# A nanobody against a Lactococcus lactis DUF7339 family protein

The target is a DUF7339 family protein from Lactococcus lactis: MTPTEFWMKLEIELANDNMTVAHFLRDIKSKGVTTNIWPYRASKDYPPVSLLKIVDKYFTEDEIYEICKLADRTDHENFALTLHPSKECIDRQRMRRRIKRNIN

The starting nanobody, numbered sequentially along its chain: QVQLQESGGGLVQAGGSLRLSCAASGRTDNIYMMAWFRQTPGKEREFVAAINLETGFTLYADSVKGRLTISRGNAKNTVSLQMNVLKPDDTAVYYCAALADEDGIPQWYWGQGTQVTVSS

Backbone model:
């Protein structure tokens, strides 16, 4: 998921919820996101990690992981490790058969 | 403001096709995304498809992937929704929507809707 795709999906999800920009800004502020996020959208930049921690209503964990990996920034990489530690382990190992843990 | 006019709705049998169109008028120079939503009575409005007018990137709801296609029309700030292999569950009022950059703040504009009815 690219930054453009993230902002596009977020804006669509807010419209789907009938949530105004003002409502959304108040909601994320109550959850600790005090940064004005719209300059990031206008520049099509990677969203801040503080926002990514609280948008799980609108995005899957895999989507959030993907955008963190593409950002290639320290804060985003650290957050990505908290989401998918087993994927990072698998990327460094040659044994693909161990991906199916706890299914068989 | 921005005004949106949908067209192309109607009655079609299951398995059939329709093409919806939407044209934006008024102050359209700051529109950067156009989308289709739909709503059945007694249910919440749901997203169908969107296109970023700057990049051409498209997004689809999972329920319509592979059957519905959003594209830019020939005229500026016009989009179409090609609807194929229609099912009775696709029966809804289809709304065109446009997202404009109003001094750095996103602002949605909505059409009045067009009825699509898919009979079994």
């Amino acid at each position: 998921m690219t930054p453009t795709e993230f902002w596009m999906k977020l804006e669509i999800e807010l419209a789907n919820d009938n949530m105004t920009v003002a409502h959304f800004l108040r909601d994320i502020k109550s959850k600790g996101v005090t940064t004005n996020i719209w300059p990031y959208r206008a520049s099509k930049d990677y969203p801040p990690v503080s926002l990514l921690k609280i948008v799980d209503k609108y995005f899957t964990e895999d989507e959030i992981y993907e955008i963190c990996k593409l950002a290639d920034r320290t804060d985003h990489e650290n957050f990505a490790l908290t989401l998918h530690p087993s994927k990072e382990c698998i990327d460094r190992q040659r044994m693909r058969r161990r991906i199916k843990r706890n299914i068989n | 403001q921005v005004q949106l006019q949908e067209s192309g709705g109607g009655l079609v049998q299951a398995g059939g096709s329709l093409r919806l169109s939407c044209a934006a008028s008024g102050r359209t120079d700051n529109i950067y995304m156009m989308a289709w939503f739909r709503q059945t009575p007694g249910k919440e409005r749901e997203f169908v498809a969107a296109i970023n007018l700057e990049t051409g990137f498209t997004l689809y709801a999972d329920s319509v992937k592979g059957r519905l296609t959003i594209s830019r029309g020939n005229a500026k700030n016009t989009v179409s929704l090609q609807m194929n292999v229609l099912k009775p569950d696709d029966t809804a009022v289809y709304y065109c929507a446009a997202l404009a950059d109003e001094d750095g703040i996103p602002q949605w504009y909505w059409g009045q809707g067009t009825q699509v009815t898919v009979s079994s």

Every structure and every verdict on binding here comes from computation, not measurement.

## CDR2 and the CDR3 loop

The first mutant changes N to P at position 52 and I to S at position 105. In the starting binder, our initial baseline, N52 rests against target M8 and I105 against target V21. The pair is predicted to be damaging. P52 still meets M8, but S105 finds no stable partner, and binder W108 loses its hydrogen bond to the backbone of target E11. Either proline's rigidity or the lost nonpolar contact could be responsible.

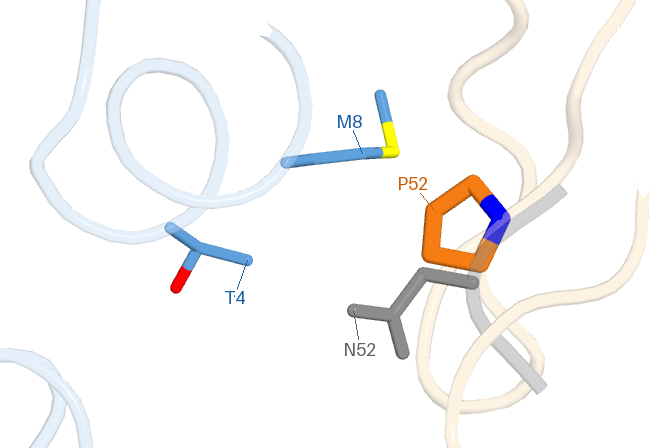
N to P at position 52 near target T4 and M8, with the old side chain gray, the new one orange and target residues blue. In every panel, a dashed line is a polar contact in that particular model; the description keeps to bonds found in a majority of the models.

Next comes A to W at position 50, where the binder's small methyl group lies against target I12. The predicted effect is strongly negative. No reliable binding arrangement emerges, probably because the space beside I12 cannot hold an indole ring.

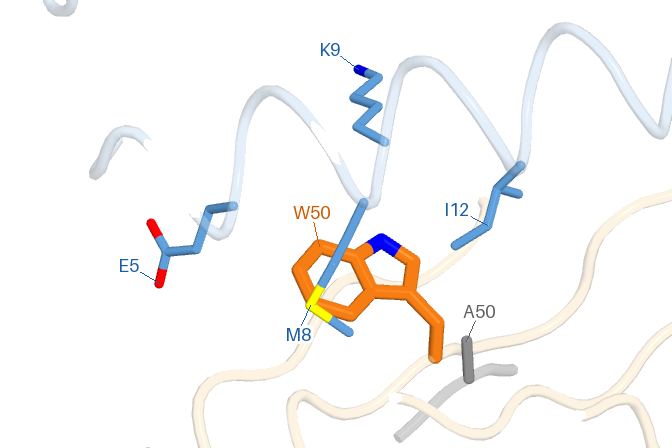
A to W at position 50, with target E5, M8, K9 and I12.

Four replacements arrive together: E to S at position 54, D to G at 101, G to A at 104 and P to Y at 106. Binder E54 forms a salt bridge with target K44, D101 grazes target R41, and G104 and P106 lie by target W38, the former only lightly. The set is predicted to be tolerated, and the baseline stays. S54 and G101 make no lasting contact, while A104 packs against W38 and Y106 against R41. Binder Y32 loses its hydrogen bonds to target E11 and R41, but binder M33 and W108 gain packing on E11, so gains may offset losses.

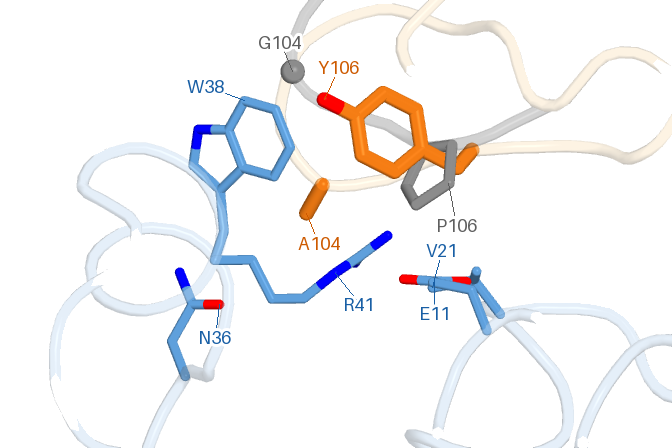
P to Y at position 106 and G to A at position 104, with target E11, V21, N36, W38 and R41.

The following mutant has F to L at position 57 and G to E at position 104. Binder F57 covers target E5 and M8, while G104 skims target W38. The prediction is essentially unchanged, and neither replacement is kept. L57 retains the ring's partners and adds target T4, while E104 holds on to nothing. Leucine seems able to supply the nonpolar surface needed here.

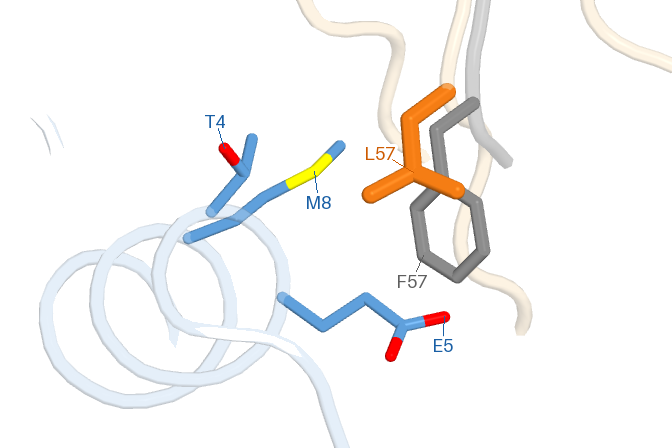
F to L at position 57, with target T4, E5 and M8.

I to V at position 51 shortens a binder residue that only brushes target M8. It is predicted to be tolerated, without displacing the baseline. Valine's contact is just as faint, suggesting that this position contributes little directly.

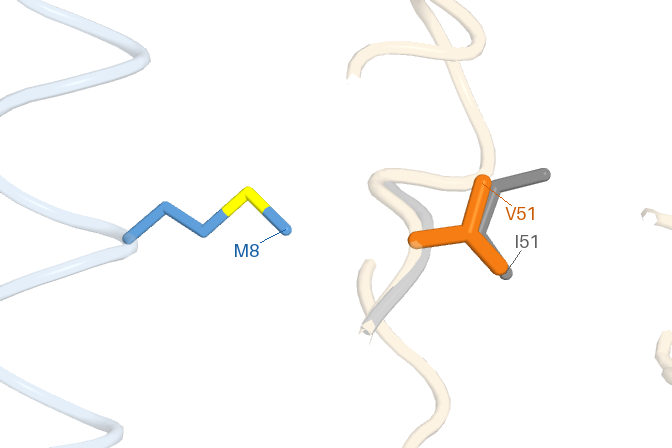
I to V at position 51, beside target M8.

Another mutant combines L to G at position 59 with G to T at position 104. Binder L59 leans on target K9, and G104 is at the edge of target W38. Here the predicted effect is negative, and the complex cannot be modelled with confidence. Glycine removes a side chain that can cover the hydrocarbon stem of lysine, a plausible cost, though T104 may share the blame.

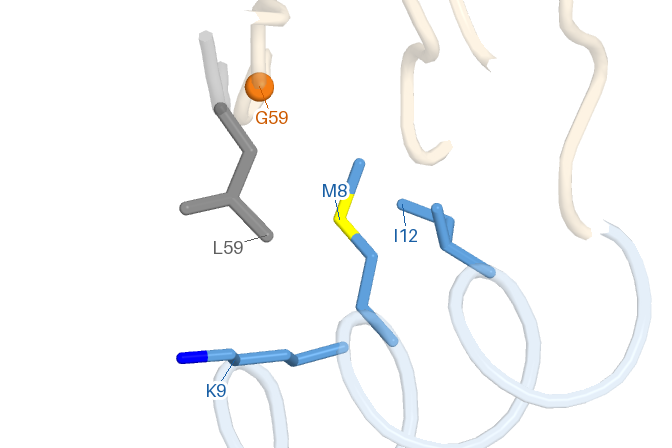
L to G at position 59, with target M8, K9 and I12.

## Around target M8, E11 and R41

Y to F at position 32 is paired with W to Y at position 108. Binder Y32 packs against and hydrogen-bonds to target E11 and R41; binder W108 bonds to the E11 backbone and lies on target A15. This combination is predicted to be severely damaging, leaving no dependable pose. Phenylalanine lacks tyrosine's hydroxyl, and tyrosine cannot put a donor where tryptophan holds its NH. Disrupted hydrogen bonding around E11 is a likely cause, but the replacements cannot be judged separately.

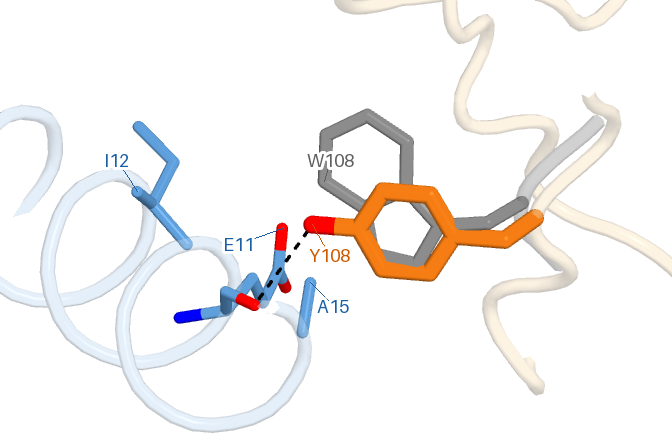
W to Y at position 108, with target E11, I12 and A15.

N to L at position 52 alters only the binder amide that rests on target M8. The replacement is predicted to be advantageous, and this mutant becomes the baseline. L52 packs against the same methionine. The gain probably comes from a better chemical match, since leucine can fit against that greasy side chain without burying a polar group.

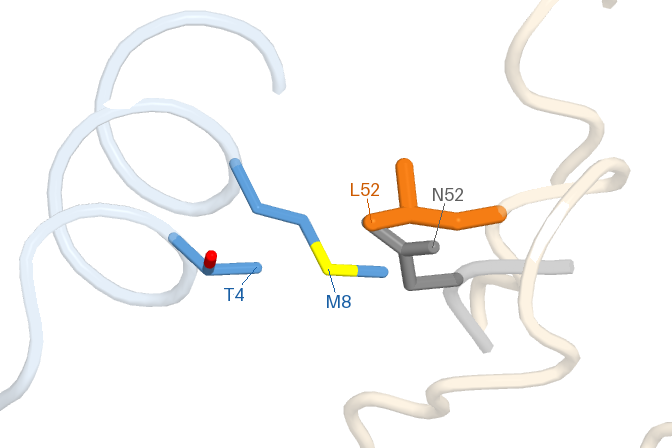
N to L at position 52, with target T4 and M8.

From there, the next mutant takes L to I at position 52 and D to L at position 101. Binder L52 touches target M8, whereas D101 has no consistent partner in this baseline. The predicted effect is negative. I52 still reaches M8 and L101 settles on target R41, but binder Y32 loses its hydrogen bond and packing with target E11. Isoleucine's branching may fit less well, or L101 may disturb Y32; being nonpolar does not guarantee a good fit.

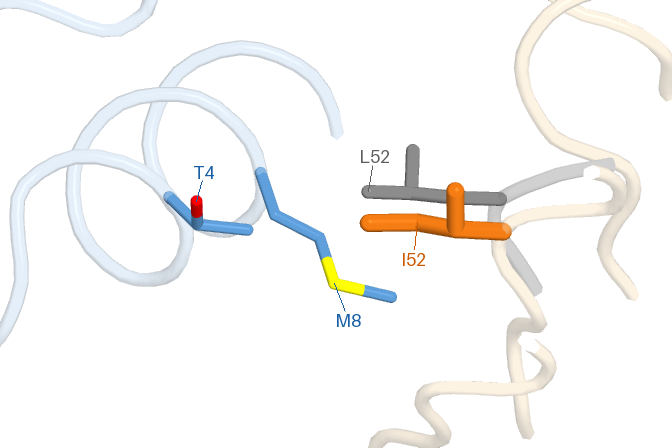
L to I at position 52, with target T4 and M8.

I to M at position 51 comes with L to N at position 99. Binder I51 is marginally in contact with target M8, and L99 packs against target E11. Together they are predicted to be neutral, so the L52 baseline stands. M51 remains peripheral, while N99 hydrogen-bonds to E11 and neighboring CDR3 contacts rearrange. Polar bonding may be a roughly even trade for packing on this glutamate.

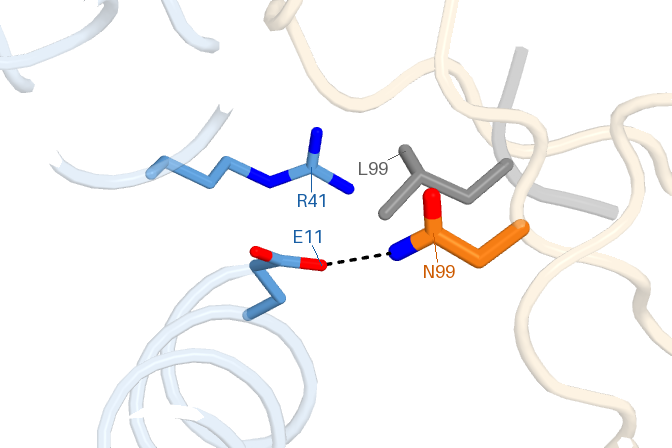
L to N at position 99, with target E11 and R41.

Now consider A to Y at position 50 with G to W at position 104. In this baseline, binder A50 lightly touches target M8 and I12, and G104 lightly touches target W38. The mutant is predicted to be highly damaging and has no convincing docked structure. W104 may contribute, but the earlier result with tryptophan at 50 points to crowding near I12.

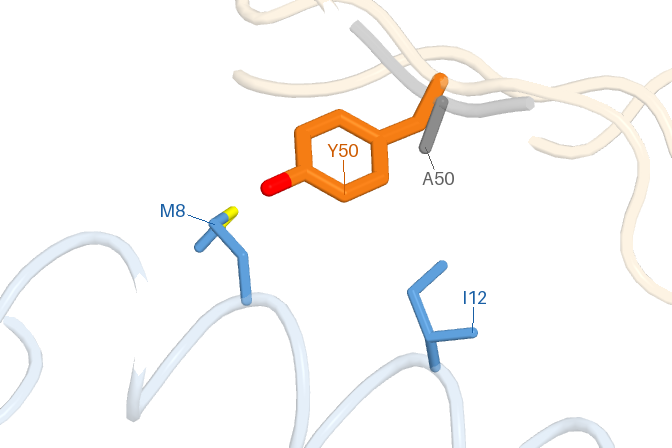
A to Y at position 50, with target M8 and I12.

## CDR3 and CDR1

G to Y at position 104 is joined by I to G at position 105. Binder G104 grazes target W38, and I105 by now has no regular contact. The predicted effect is positive, and both replacements enter the baseline. Y104 merely brushes target H23 and G105 has no steady partner, so their own contacts do not explain the result. Elsewhere, binder Y32, M33 and L52 gain packing on target W7, while framework R45 and F47 lose hydrogen bonds to target A15 and N16. The benefit may come indirectly, from how the binder sits.

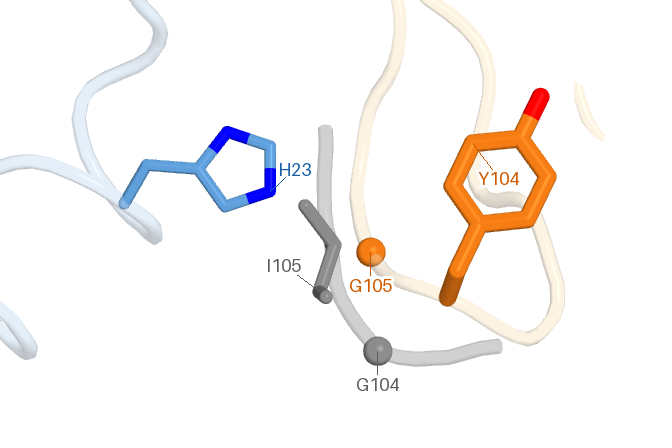
G to Y at position 104 and I to G at position 105 near target H23, with the earlier binder superimposed on the mutant's pose.

The next replacements are Y to D at position 32 and Y to G at position 104. Binder Y32 lies against target W7 and R41 and hydrogen-bonds to target E11; Y104 skims target H23. They are predicted to be damaging. D32 forms salt bridges with target R41 and K44, and G104 just reaches target V21, but binder M33 and L52 lose their packing on W7. Charge pairing may not repay the loss of a broad ring, although undoing Y104 could also matter.

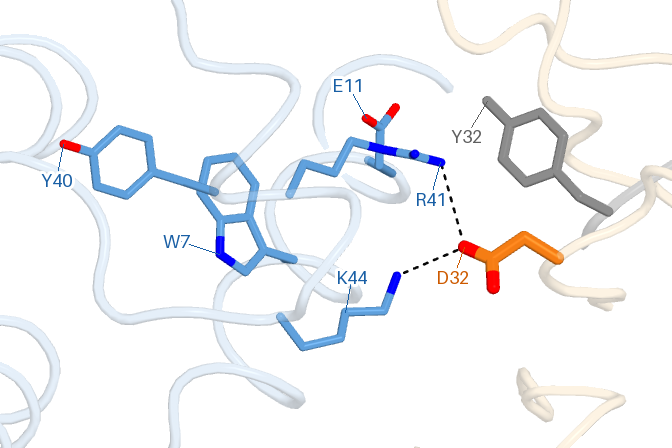
Y to D at position 32, with target W7, E11, Y40, R41 and K44.

A broader mutant carries M to F at position 33, F to Y at 57, L to V at 99 and E to R at 102. Binder M33 contacts target W7, M8 and E11; F57 contacts target T4, E5 and M8; L99 contacts E11; and E102 has no stable partner. This set is predicted to be advantageous, and all four are carried forward. The pose shifts, with F33 covering M8, E11 and target I12, and Y57 staying on E5 and M8. V99 only grazes target R41, and R102 remains unengaged. Binder Y32 exchanges its E11 hydrogen bond for bonds to the backbone of T4 and M8. A snugger fit of aromatic rings against the helix is plausible, but no single replacement can take the credit.

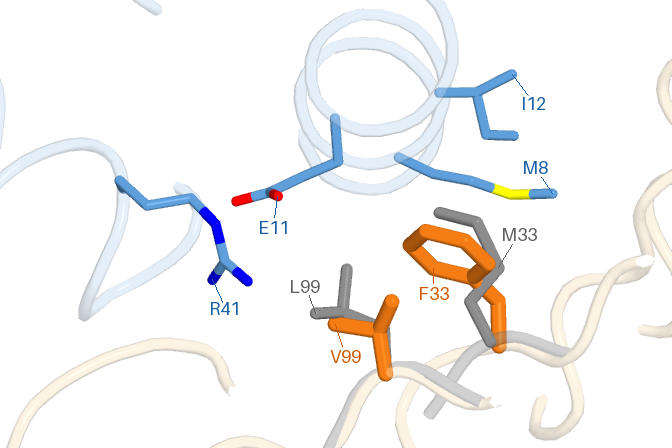
M to F at position 33 and L to V at position 99, with target M8, E11, I12 and R41 and the earlier binder superimposed on the mutant's pose.

## Along the target's N-terminal helix

Y to L at position 32 accompanies A to S at position 50. Besides its backbone hydrogen bonds, binder Y32 now packs against target T4, W7, M8, R41 and K44, while A50 sits on target I12. The predicted effect is negative. L32 keeps only K44, and S50 makes faint contact with target M8 and I12. Leucine has neither tyrosine's reach nor its hydroxyl, and serine brings polarity to a nonpolar patch; either could hurt.

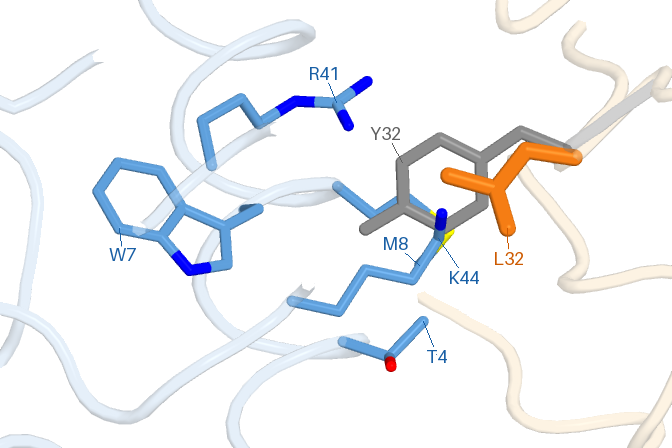
Y to L at position 32, with target T4, W7, M8, R41 and K44.

I to V at position 51 returns, this time with Y to I at position 57. Binder I51 brushes target M8, and Y57 spans target E5 and M8. The mutant is predicted to be very damaging. V51 stays marginal, I57 retains only E5, and binder A50 and L52 lose their hold on target I12 and T4, respectively. Since V51 is tolerated alone on an earlier baseline, I57 is the likelier cause. Given leucine's earlier tolerance at 57, the trouble may be isoleucine's shape and poor reach toward M8.

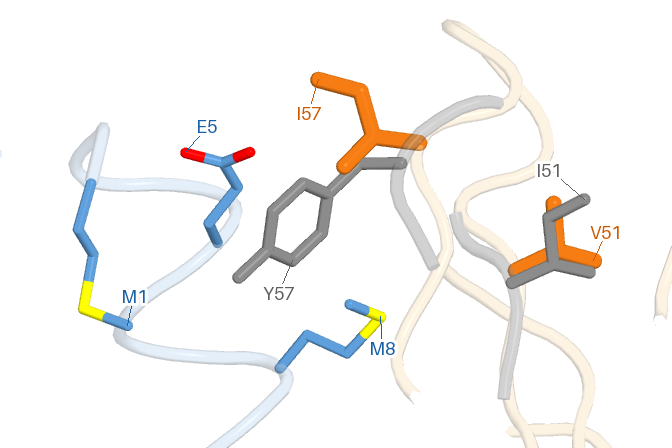
Y to I at position 57 and I to V at position 51, with target M1, E5 and M8.

F to R at position 33 replaces the binder ring that covers target M8, E11 and I12. Its predicted effect is sharply negative, and no trustworthy pose is found. Although arginine could in principle pair with E11, it would probably bury its charge against M8 and I12.

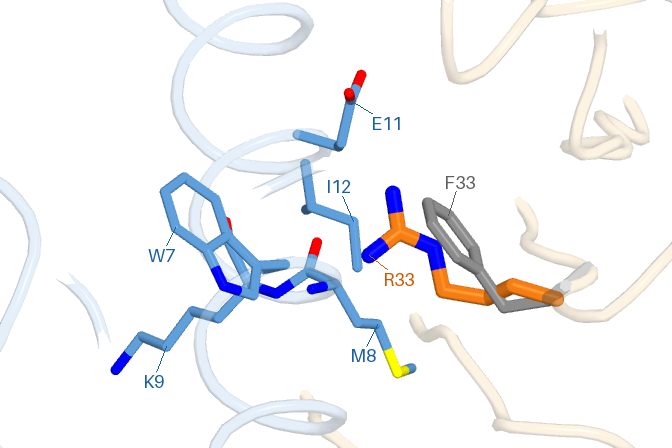
F to R at position 33, with target W7, M8, K9, E11 and I12 and the mutant superimposed on the baseline's pose.

## The whole interface

The best design carries F33, L52, Y57, V99, R102, Y104 and G105. It is predicted to bind far better than the starting nanobody, with a confidently modelled interface.

Its sequence is: QVQLQESGGGLVQAGGSLRLSCAASGRTDNIYFMAWFRQTPGKEREFVAAILLETGYTLYADSVKGRLTISRGNAKNTVSLQMNVLKPDDTAVYYCAAVADRDYGPQWYWGQGTQVTVSS

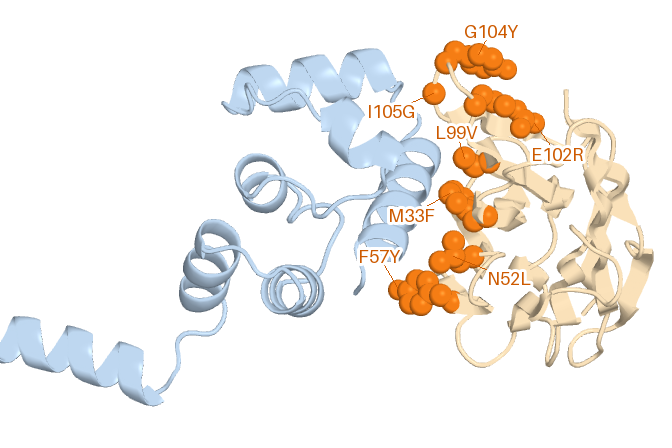
The final complex, with the target pale blue, the binder pale orange and side chains that differ from the start as orange spheres.

The predictions favor nonpolar cover over target M8 and I12. On the binder, that means phenylalanine or methionine at 33, a small alanine at 50, leucine at 52, a side chain at 57 that reaches M8, such as tyrosine, and leucine at 59 against M8 and target K9.

Around that patch, they favor residues that both pack and hydrogen-bond: binder Y32 at the backbone of target T4 and M8, and binder W108 at target E11 and A15. Framework F37 and F47 cover target N16, and binder P106 lies against target E11 and R41. Binder D101 pairs with target R41 and K44 in the final model, though an earlier mutant lacking it is tolerated.

The clearest things to avoid, by these predictions, are bulk at binder position 50 and a positive charge at 33. Replacing Y32, W108 or L59, or putting isoleucine at 52 or 57, also looks unfavorable, with the caution that each of those replacements is tested only alongside another.